# Side-chain swaps in an antibody Fv modelled against ComFB

## The starting design

The starting design is an antibody Fv placed against the late competence development protein ComFB from Eubacteriales, or possibly one domain of it. Every structure and binding outcome here comes from prediction, and none has been measured.

Target: MLENHTEHLIREVLSENKQMYPSCNWAKWEDDVIQTVLNKMPPKYFLSTSDDAERLAYKYDKRLRMDALIKITEAVSEICVEE

Starting design: VH: QVQLQQSGADLVRPGASVKLSCTASGFTFSDSLMHWVKQRPEQGLEWIGRISISRRKTKYAPKFQDKATLTADTSSNTAYLQLSSLTSEDTAVYYCGRFIKYASWGQGTTLTVSS VL: DIVMTQSQKLMSTSVGDRVSITCKASQIISLNLAWYQQKPGQSPKPLIYLAFLRQTGVPDRFTGSGSGTDFTLTINNVQSDDLADYFCLQIQGFPYTFGAGTKLELK

Co-folded model of the target and the binder:
């Protein structure tokens, strides 16, 4: 099975850092924020049978996770200002 | 190369209105979140508000809600700050800029409100 | 409004020194802080975003630290070109607010 691991990464980084955005109504805006970030990051797909070492190297890439956090912050600043 | 080119210095009378411009190049204007900032020597830097170009949504600091209007024209890559009912308190340098990772500011526009 | 306090209005230093400029938020702002440099007659120059990330082209002798309410801009090996005003900016909540600034000058 082919899986989009960029979305998994973005969801993980957001989940770990939601406390940075206390005034964002996540029930309303979470999907908009994630969509915005997904459209600004290169997609990475893995097969479900792919080597675990490669998947884990992607998942724990600190530069990539920081880039996701920066893009989440920018998306929140644009989107989560309503209500 | 990123550039925010602001309109030139302006001298206006109290009670008038003025529209300051900020023209962008070197980045995708339609994806931008454009901020405006007022600077006076004794009061420092004050955030006026911002406009999301793609969402056509504005947010203002409360003290500027009845003073400032932010607009944008995507065909000319230009953001505008309109100031109404001018008083001497509006004499300042006004900056446009982007924040966070791609932070960049224009050179500033000096506005003088004088009788 | 979130008040950003820079308790040091003026700091005197010498070339080669290490200087720490502080900024305190009136409430928790997490990492939502930026540092700016401004010289007379110029627009503010971005230095640091998200409390510790350097803007492109900023020398690594400038470092940002802190989270929550207490933040520090550290300048190692101060050079004459670093003599300027330094401001913090919070972007946690509206309205966004700036510190009043810290002027760095030579002894």
């Amino acid at each position: 099975m082919l899986e989009n691991h960029t979305e998994h990464l973005i969801r993980e980084v957001l989940s770990e850092n939601k406390q940075m955005y206390p005034s964002c109504n996540w029930a309303k805006w979470e999907d908009d924020v994630i969509q915005t970030v997904l459209n600004k990051m290169p997609p990475k797909y893995f097969l479900s049978t792919s080597d675990d070492a490669e998947r884990l190297a992607y998942k724990y890439d600190k530069r990539l996770r920081m880039d996701a956090l920066i893009k989440i912050t920018e998306a929140v600043s644009e989107i989560c200002v309503e209500e | 190369q990123v550039q925010l080119q602001q309109s030139g210095a302006d001298l206006v009378r109290p009670g008038a209105s003025v529209k300051l411009s900020c023209t962008a190049s070197g980045f995708t204007f339609s994806d931008s979140l454009m901020h405006w900032v007022k600077q006076r020597p004794e009061q420092g830097l004050e955030w006026i508000g911002r406009i999301s170009i793609s969402r056509r949504k504005t947010k203002y600091a409360p003290k500027f809600q009845d003073k400032a209007t932010l607009t944008a024209d995507t065909s000319s890559n230009t953001a505008y700050l309109q100031l109404s009912s001018l008083t001497s308190e509006d004499t300042a340098v006004y900056y446009c800029g982007r924040f966070i990772k791609y932070a960049s500011w224009g050179q500033g526009t000096t506005l003088t409100v004088s009788s | 409004d979130i008040v950003m306090t820079q308790s040091q209005k003026l700091m005197s230093t010498s070339v080669g020194d290490r200087v720490s400029i502080t900024c305190k938020a009136s409430q928790i702002i997490s990492l939502n802080l930026a540092w700016y440099q401004q010289k007379p007659g110029q627009s503010p120059k971005p230095l640091i975003y998200l409390a510790f990330l350097r803007q492109t082209g900023v020398p690594d002798r400038f470092t940002g630290s802190g989270s929550g309410t207490d933040f520090t801009l550290t300048i190692n090996n101060v050079q004459s070109d670093d003599l300027a005003d330094y401001f913090c900016l919070q972007i946690q909540g509206f309205p966004y607010t700036f510190g009043a600034g810290t002027k760095l000058e030579l002894k």

HC and LC mark the binder's heavy and light chains, each numbered sequentially; residues without either label belong to the target.

The Fv lies along a helical stretch from Met66 to Ile79. CDR-H1 and CDR-H2 gather around Ser77 and Glu78, while CDR-H3 covers Ile70, Thr73 and Glu74. CDR-L2 rests against Met66 and Ile70, CDR-L1 meets Met20, and CDR-L3 reaches the loop residues Pro22 and Val81.

## Trial 1: LC L31F and LC Y96I

LC L31F with LC Y96I is expected to lower affinity sharply. Originally, LC Leu31 lies against Met20 and LC Tyr96 grazes Ser77. The variant has no reliable modelled pose, so either the added ring or the removed one could be responsible. The starting design remains the current lead.

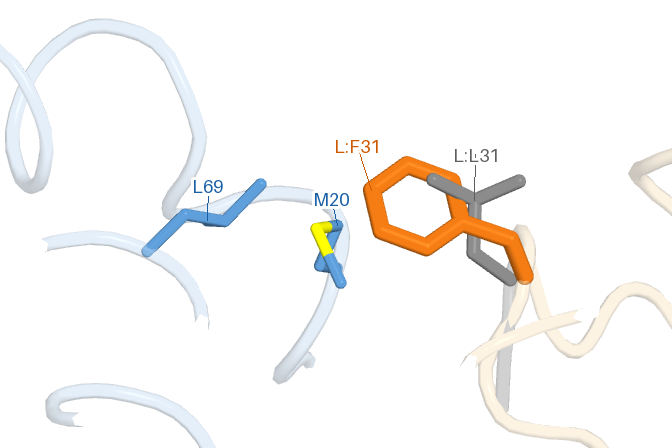
LC L31F near Met20 and Leu69, with the old side chain gray, the new one orange and target residues blue. In every panel, a dashed line is a polar contact in that particular model; only those that persist from model to model count as bonds in the text.

## Trial 2: HC L33R and HC K57L

Adding HC L33R and HC K57L should make predicted binding much weaker. HC Leu33 sits against Ser77 and Glu78, whereas HC Lys57 only brushes Glu82. No dependable pose emerges. A long, charged arginine may fit poorly in the leucine's place, but the swaps cannot be separated, and neither is kept.

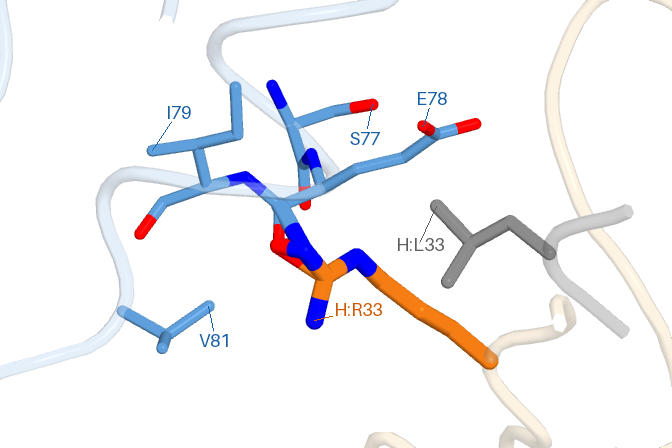
HC L33R beside Ser77, Glu78, Ile79 and Val81.

## Trial 3: HC S54R and HC K101E

In predicted binding, HC S54R with HC K101E makes the binder superior to the current lead. HC Arg54 turns the serine's hydrogen bond with Glu78 into a salt bridge. HC Glu101 replaces a repulsion from Lys71 with another salt bridge and keeps its backbone hydrogen bond to Glu74, although it now lies near the like charges of Asp67 and Glu74. Better charge pairing plausibly explains the gain, and both swaps are carried forward.

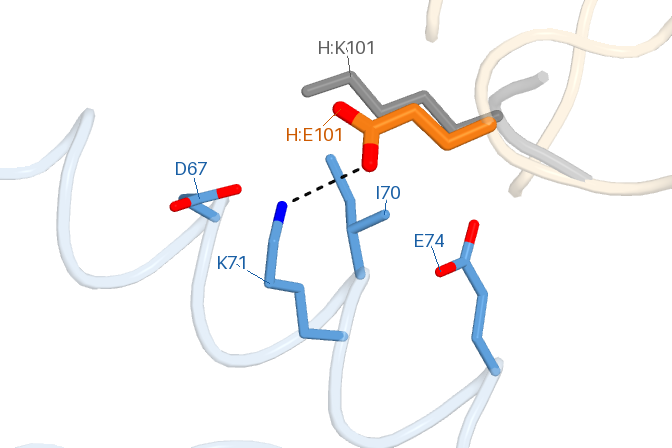
HC K101E among Asp67, Ile70, Lys71 and Glu74.

## Trial 4: HC R50Y and LC Y49F

Following HC R50Y and LC Y49F, the binder is predicted to bind about as strongly as before. HC Arg50 hydrogen-bonds to the backbone of Ser77 and Glu78, and tyrosine retains only the Ser77 bond. LC Phe49 touches Ile70 as the tyrosine did. Peripheral HC contacts with Val81 and Glu82 disappear, including a salt bridge from HC Arg55, at little apparent cost. The current lead stands.

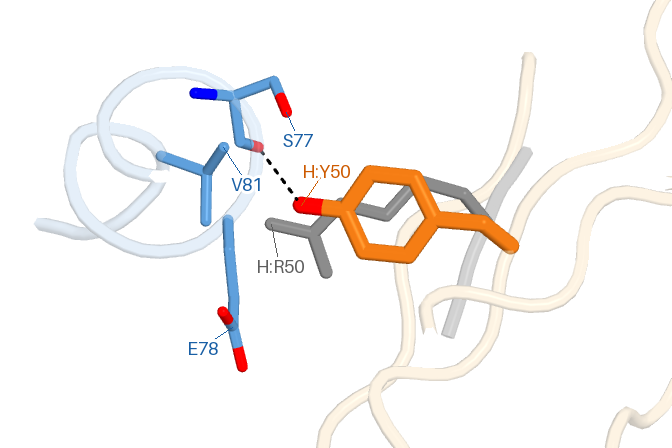
HC R50Y next to Ser77, Glu78 and Val81.

## Trial 5: LC F94Y

With LC F94Y, computed binding comes out stronger. The ring in CDR-L3 still meets Val81, but now also touches Ser77 and hydrogen-bonds to its backbone. The added hydroxyl probably supplies the gain, even though HC Ile100 loses contact with Thr73. This variant becomes the current lead.

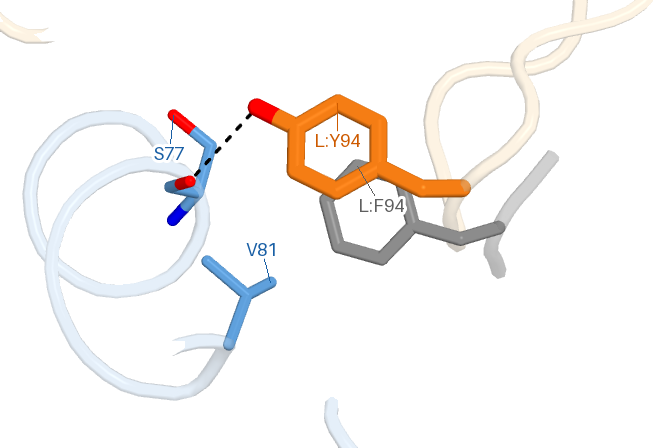
LC F94Y with Ser77 and Val81.

## Trial 6: HC E101P and LC Y94F

The variant with HC E101P and LC Y94F shows greatly reduced predicted binding. It has no trustworthy pose. Since LC Phe94 was compatible with the earlier complexes, suspicion falls on the proline, which has neither a charge for Lys71 nor a backbone NH to offer Glu74. Both swaps are dropped.

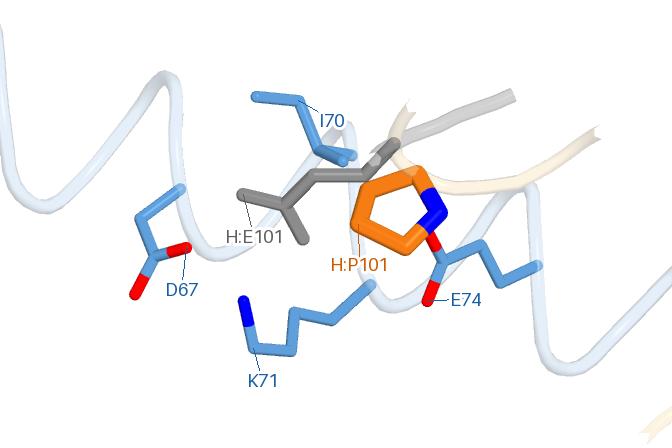
HC E101P laid onto the earlier design's pose, near Asp67, Ile70, Lys71 and Glu74.

## Trial 7: LC N32L

LC N32L is expected to lower affinity. The asparagine in CDR-L1 hydrogen-bonds to the backbone of Met20, whereas leucine simply rests against Met20 and Tyr21. LC Gln92 also leaves Pro22, while HC Ile100 regains Thr73. The site seems to prefer a compact polar side chain, and asparagine stays.

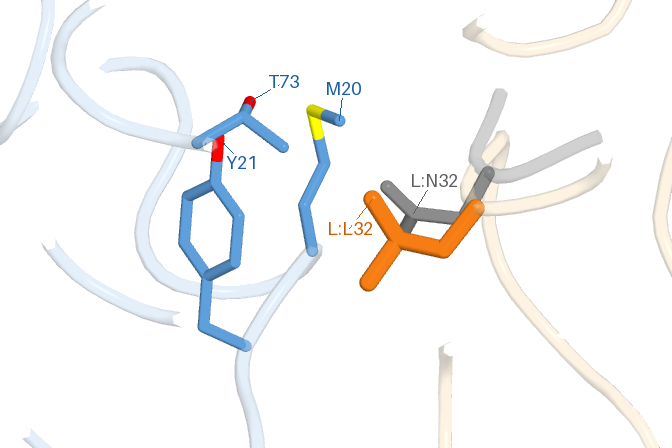
LC N32L facing Met20, Tyr21 and Thr73.

## Trial 8: LC N32W

Adding LC N32W should make modelled binding far weaker. Tryptophan preserves the hydrogen bond to the Met20 backbone and spreads across Met20, Tyr21 and Thr73. However, LC Phe52 loses Met66 and LC Gln92 loses Pro22, suggesting that the large ring displaces its neighbors. The swap is discarded.

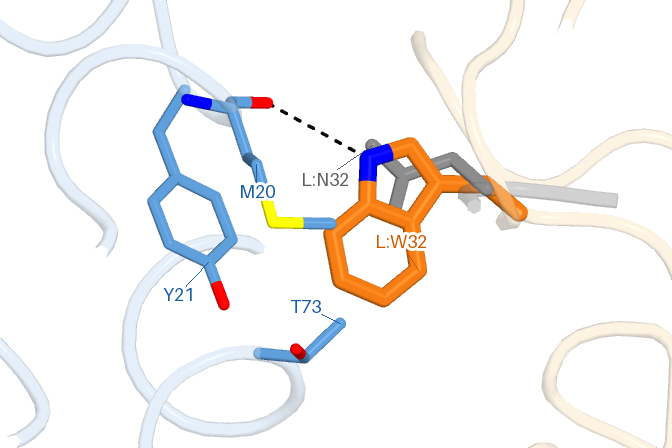
LC N32W alongside Met20, Tyr21 and Thr73.

## Trial 9: HC S32A and LC L31I

HC S32A with LC L31I leaves predicted binding on par with the current lead. Neither serine nor alanine at HC position 32 engages the target consistently. LC Ile31 meets Met20 more fully than the leucine does. LC Asn32 shifts its hydrogen bond to Tyr21, and LC Gln92 leaves Pro22 to bond with the Met20 backbone. These exchanges appear to balance, and neither swap is adopted.

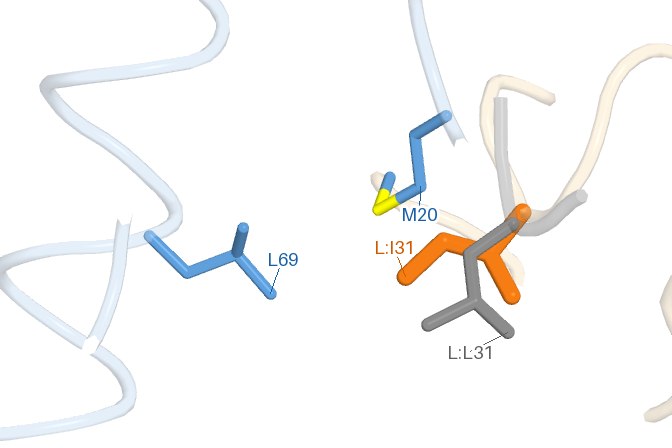
LC L31I close to Met20 and Leu69.

## Trial 10: HC R55P

Following HC R55P, the binder is predicted to bind much more weakly. HC Arg55 lies along Glu78 and Ile79 and forms a salt bridge with Glu82. The proline variant cannot be placed reliably. That bridge was lost harmlessly in trial 4, so distortion of the CDR-H2 backbone is the likelier cause. The current lead is unchanged.

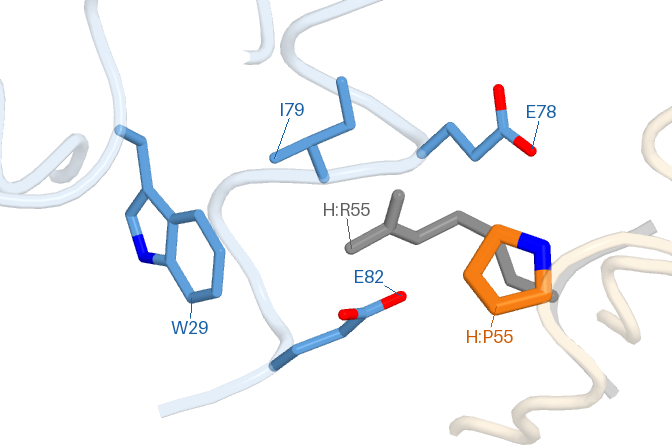
HC R55P laid onto the earlier design's pose, with Trp29, Glu78, Ile79 and Glu82.

## Trial 11: LC Q92D

With LC Q92D, computed binding comes out weaker. The glutamine in CDR-L3 touches Pro22, but aspartate only skims Met20, and HC Leu33 loses Ser77. A shorter, charged side chain probably suits this nonpolar patch less well, and glutamine is retained.

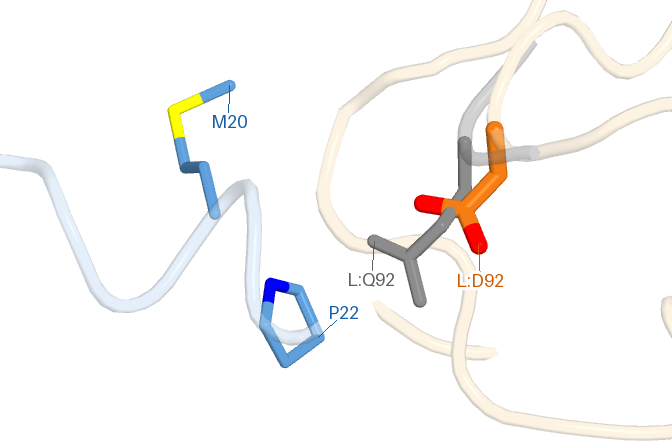
LC Q92D near Met20 and Pro22.

## Trial 12: LC N32R

The LC N32R variant shows strongly reduced predicted binding. Arginine keeps the hydrogen bond to the Met20 backbone and adds contact with Tyr21, yet LC Gln92 again loses Pro22. As with tryptophan, the bond alone is not enough, and size is the likely problem. Asparagine remains.

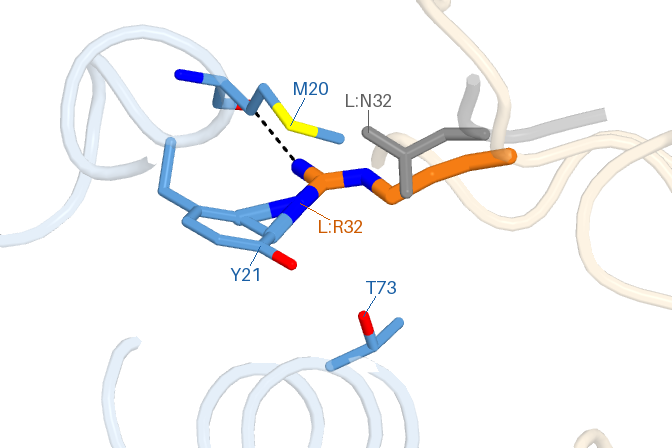
LC N32R beside Met20, Tyr21 and Thr73.

## Trial 13: LC L53F

LC L53F is expected to lower affinity substantially. Phenylalanine covers Met66 and Ile70 just as leucine does. Elsewhere, LC Leu50 gains Thr73, but LC Phe52 loses Met66 and HC Arg50 loses its bond to the Ser77 backbone. The bulkier ring may shift the whole Fv, and it is not kept.

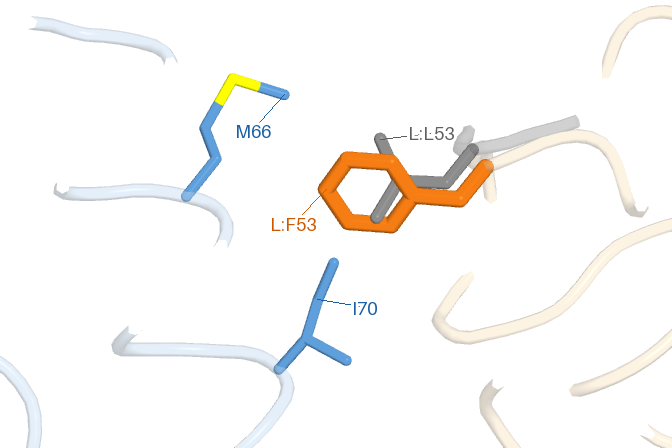
LC L53F against Met66 and Ile70.

## Trial 14: HC S52E

Adding HC S52E should make predicted binding far weaker. HC Ser52 sits close against Glu78 and hydrogen-bonds to it. The variant yields no credible pose, probably because a larger, negative side chain crowds and repels that glutamate. Serine stays.

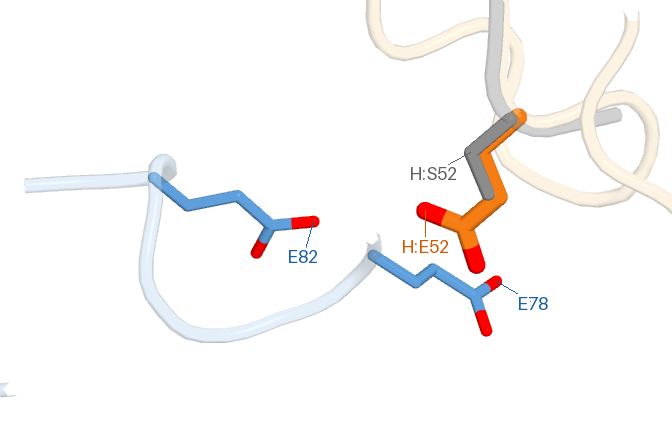
HC S52E laid onto the earlier design's pose, near Glu78 and Glu82.

## Trial 15: HC R55L and LC Y49N

In modelled binding, HC R55L with LC Y49N makes the binder superior to the current lead. HC Leu55 keeps contact with Glu78 but gives up Ile79 and Glu82, and LC Asn49 largely withdraws from Ile70. Meanwhile, HC Asp31 reaches Lys40, HC Leu33 meets Glu74, HC Arg54 hydrogen-bonds to Thr36, and HC Glu101 no longer lies close to Asp67. The smaller side chains may let the Fv settle better, though neither can be credited alone. Both are carried forward.

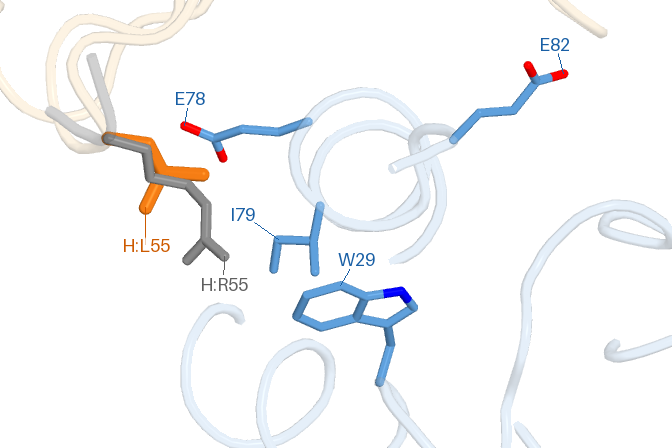
HC R55L with Trp29, Glu78, Ile79 and Glu82.

## Trial 16: HC L55W and HC I100N

Following HC L55W and HC I100N, the binder is predicted to bind far more weakly. In the current lead, HC Leu55 touches Glu78 and HC Ile100 spans Ile70, Thr73 and Glu74. The variant's placement is too uncertain to read. Extra bulk in CDR-H2 or the loss of a central nonpolar contact could explain the drop, and neither swap is retained.

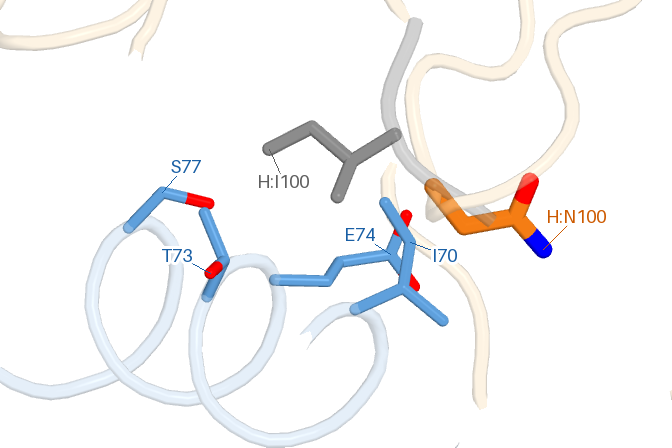
HC I100N laid onto the earlier design's pose, among Ile70, Thr73, Glu74 and Ser77.

## Trial 17: HC R54K and LC F52R

With HC R54K and LC F52R, computed binding comes out about equal to the current lead. HC Lys54 loses the arginine's bonds to Thr36 and Glu78, only grazing the latter, and LC Arg52 gives up the Met66 contact. These losses do not explain the even outcome, which suggests that neither original side chain is essential. The current lead stands.

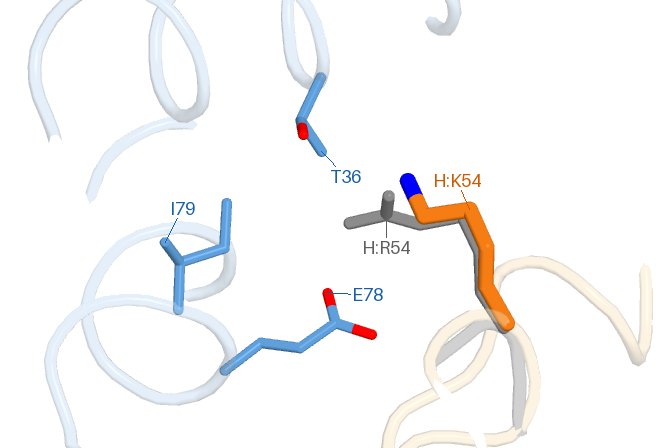
HC R54K near Thr36, Glu78 and Ile79.

## The final design

The best design is that of trial 15, carrying HC S54R, R55L and K101E with LC Y49N and F94Y. It is predicted to bind far better than the starting design, with a confidently modelled interface.

Final design: VH: QVQLQQSGADLVRPGASVKLSCTASGFTFSDSLMHWVKQRPEQGLEWIGRISIRLRKTKYAPKFQDKATLTADTSSNTAYLQLSSLTSEDTAVYYCGRFIEYASWGQGTTLTVSS VL: DIVMTQSQKLMSTSVGDRVSITCKASQIISLNLAWYQQKPGQSPKPLINLAFLRQTGVPDRFTGSGSGTDFTLTINNVQSDDLADYFCLQIQGYPYTFGAGTKLELK

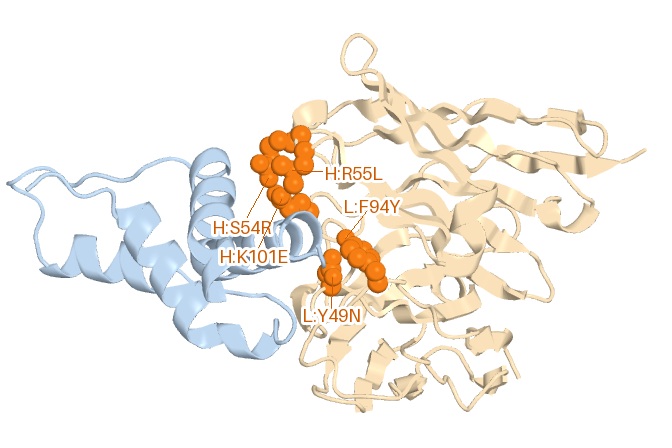
The whole final complex, with the target pale blue, the binder pale orange and side chains that differ from the start as orange spheres.

## What the target wants from a binder

The predictions favor polar partners around Ser77 and Glu78: a small hydrogen-bonding serine at HC 52, a donor such as arginine at HC 50, and tyrosine at LC 94 to reach the Ser77 backbone. Leucines at HC 33 and HC 55 flank this site. Arginine at HC 54 pairs with Glu78, although lysine appears tolerable.

At the center, the favored design sets nonpolar HC Ile100 against Ile70, Thr73 and Glu74. It also matches charges, with HC Glu101 bridging to Lys40 and Lys71, and HC Arg98 to Glu74. On the light chain, the predictions favor leucine over phenylalanine at LC 53 beside Met66, a compact asparagine at LC 32 for the Met20 backbone, and glutamine over aspartate at LC 92.

They disfavor proline at HC 55 or HC 101, a negative charge at HC 52, and extra bulk at LC 32 or LC 53. The salt bridge to Glu82 appears dispensable, and added local contact does not help when it unsettles the rest of the interface.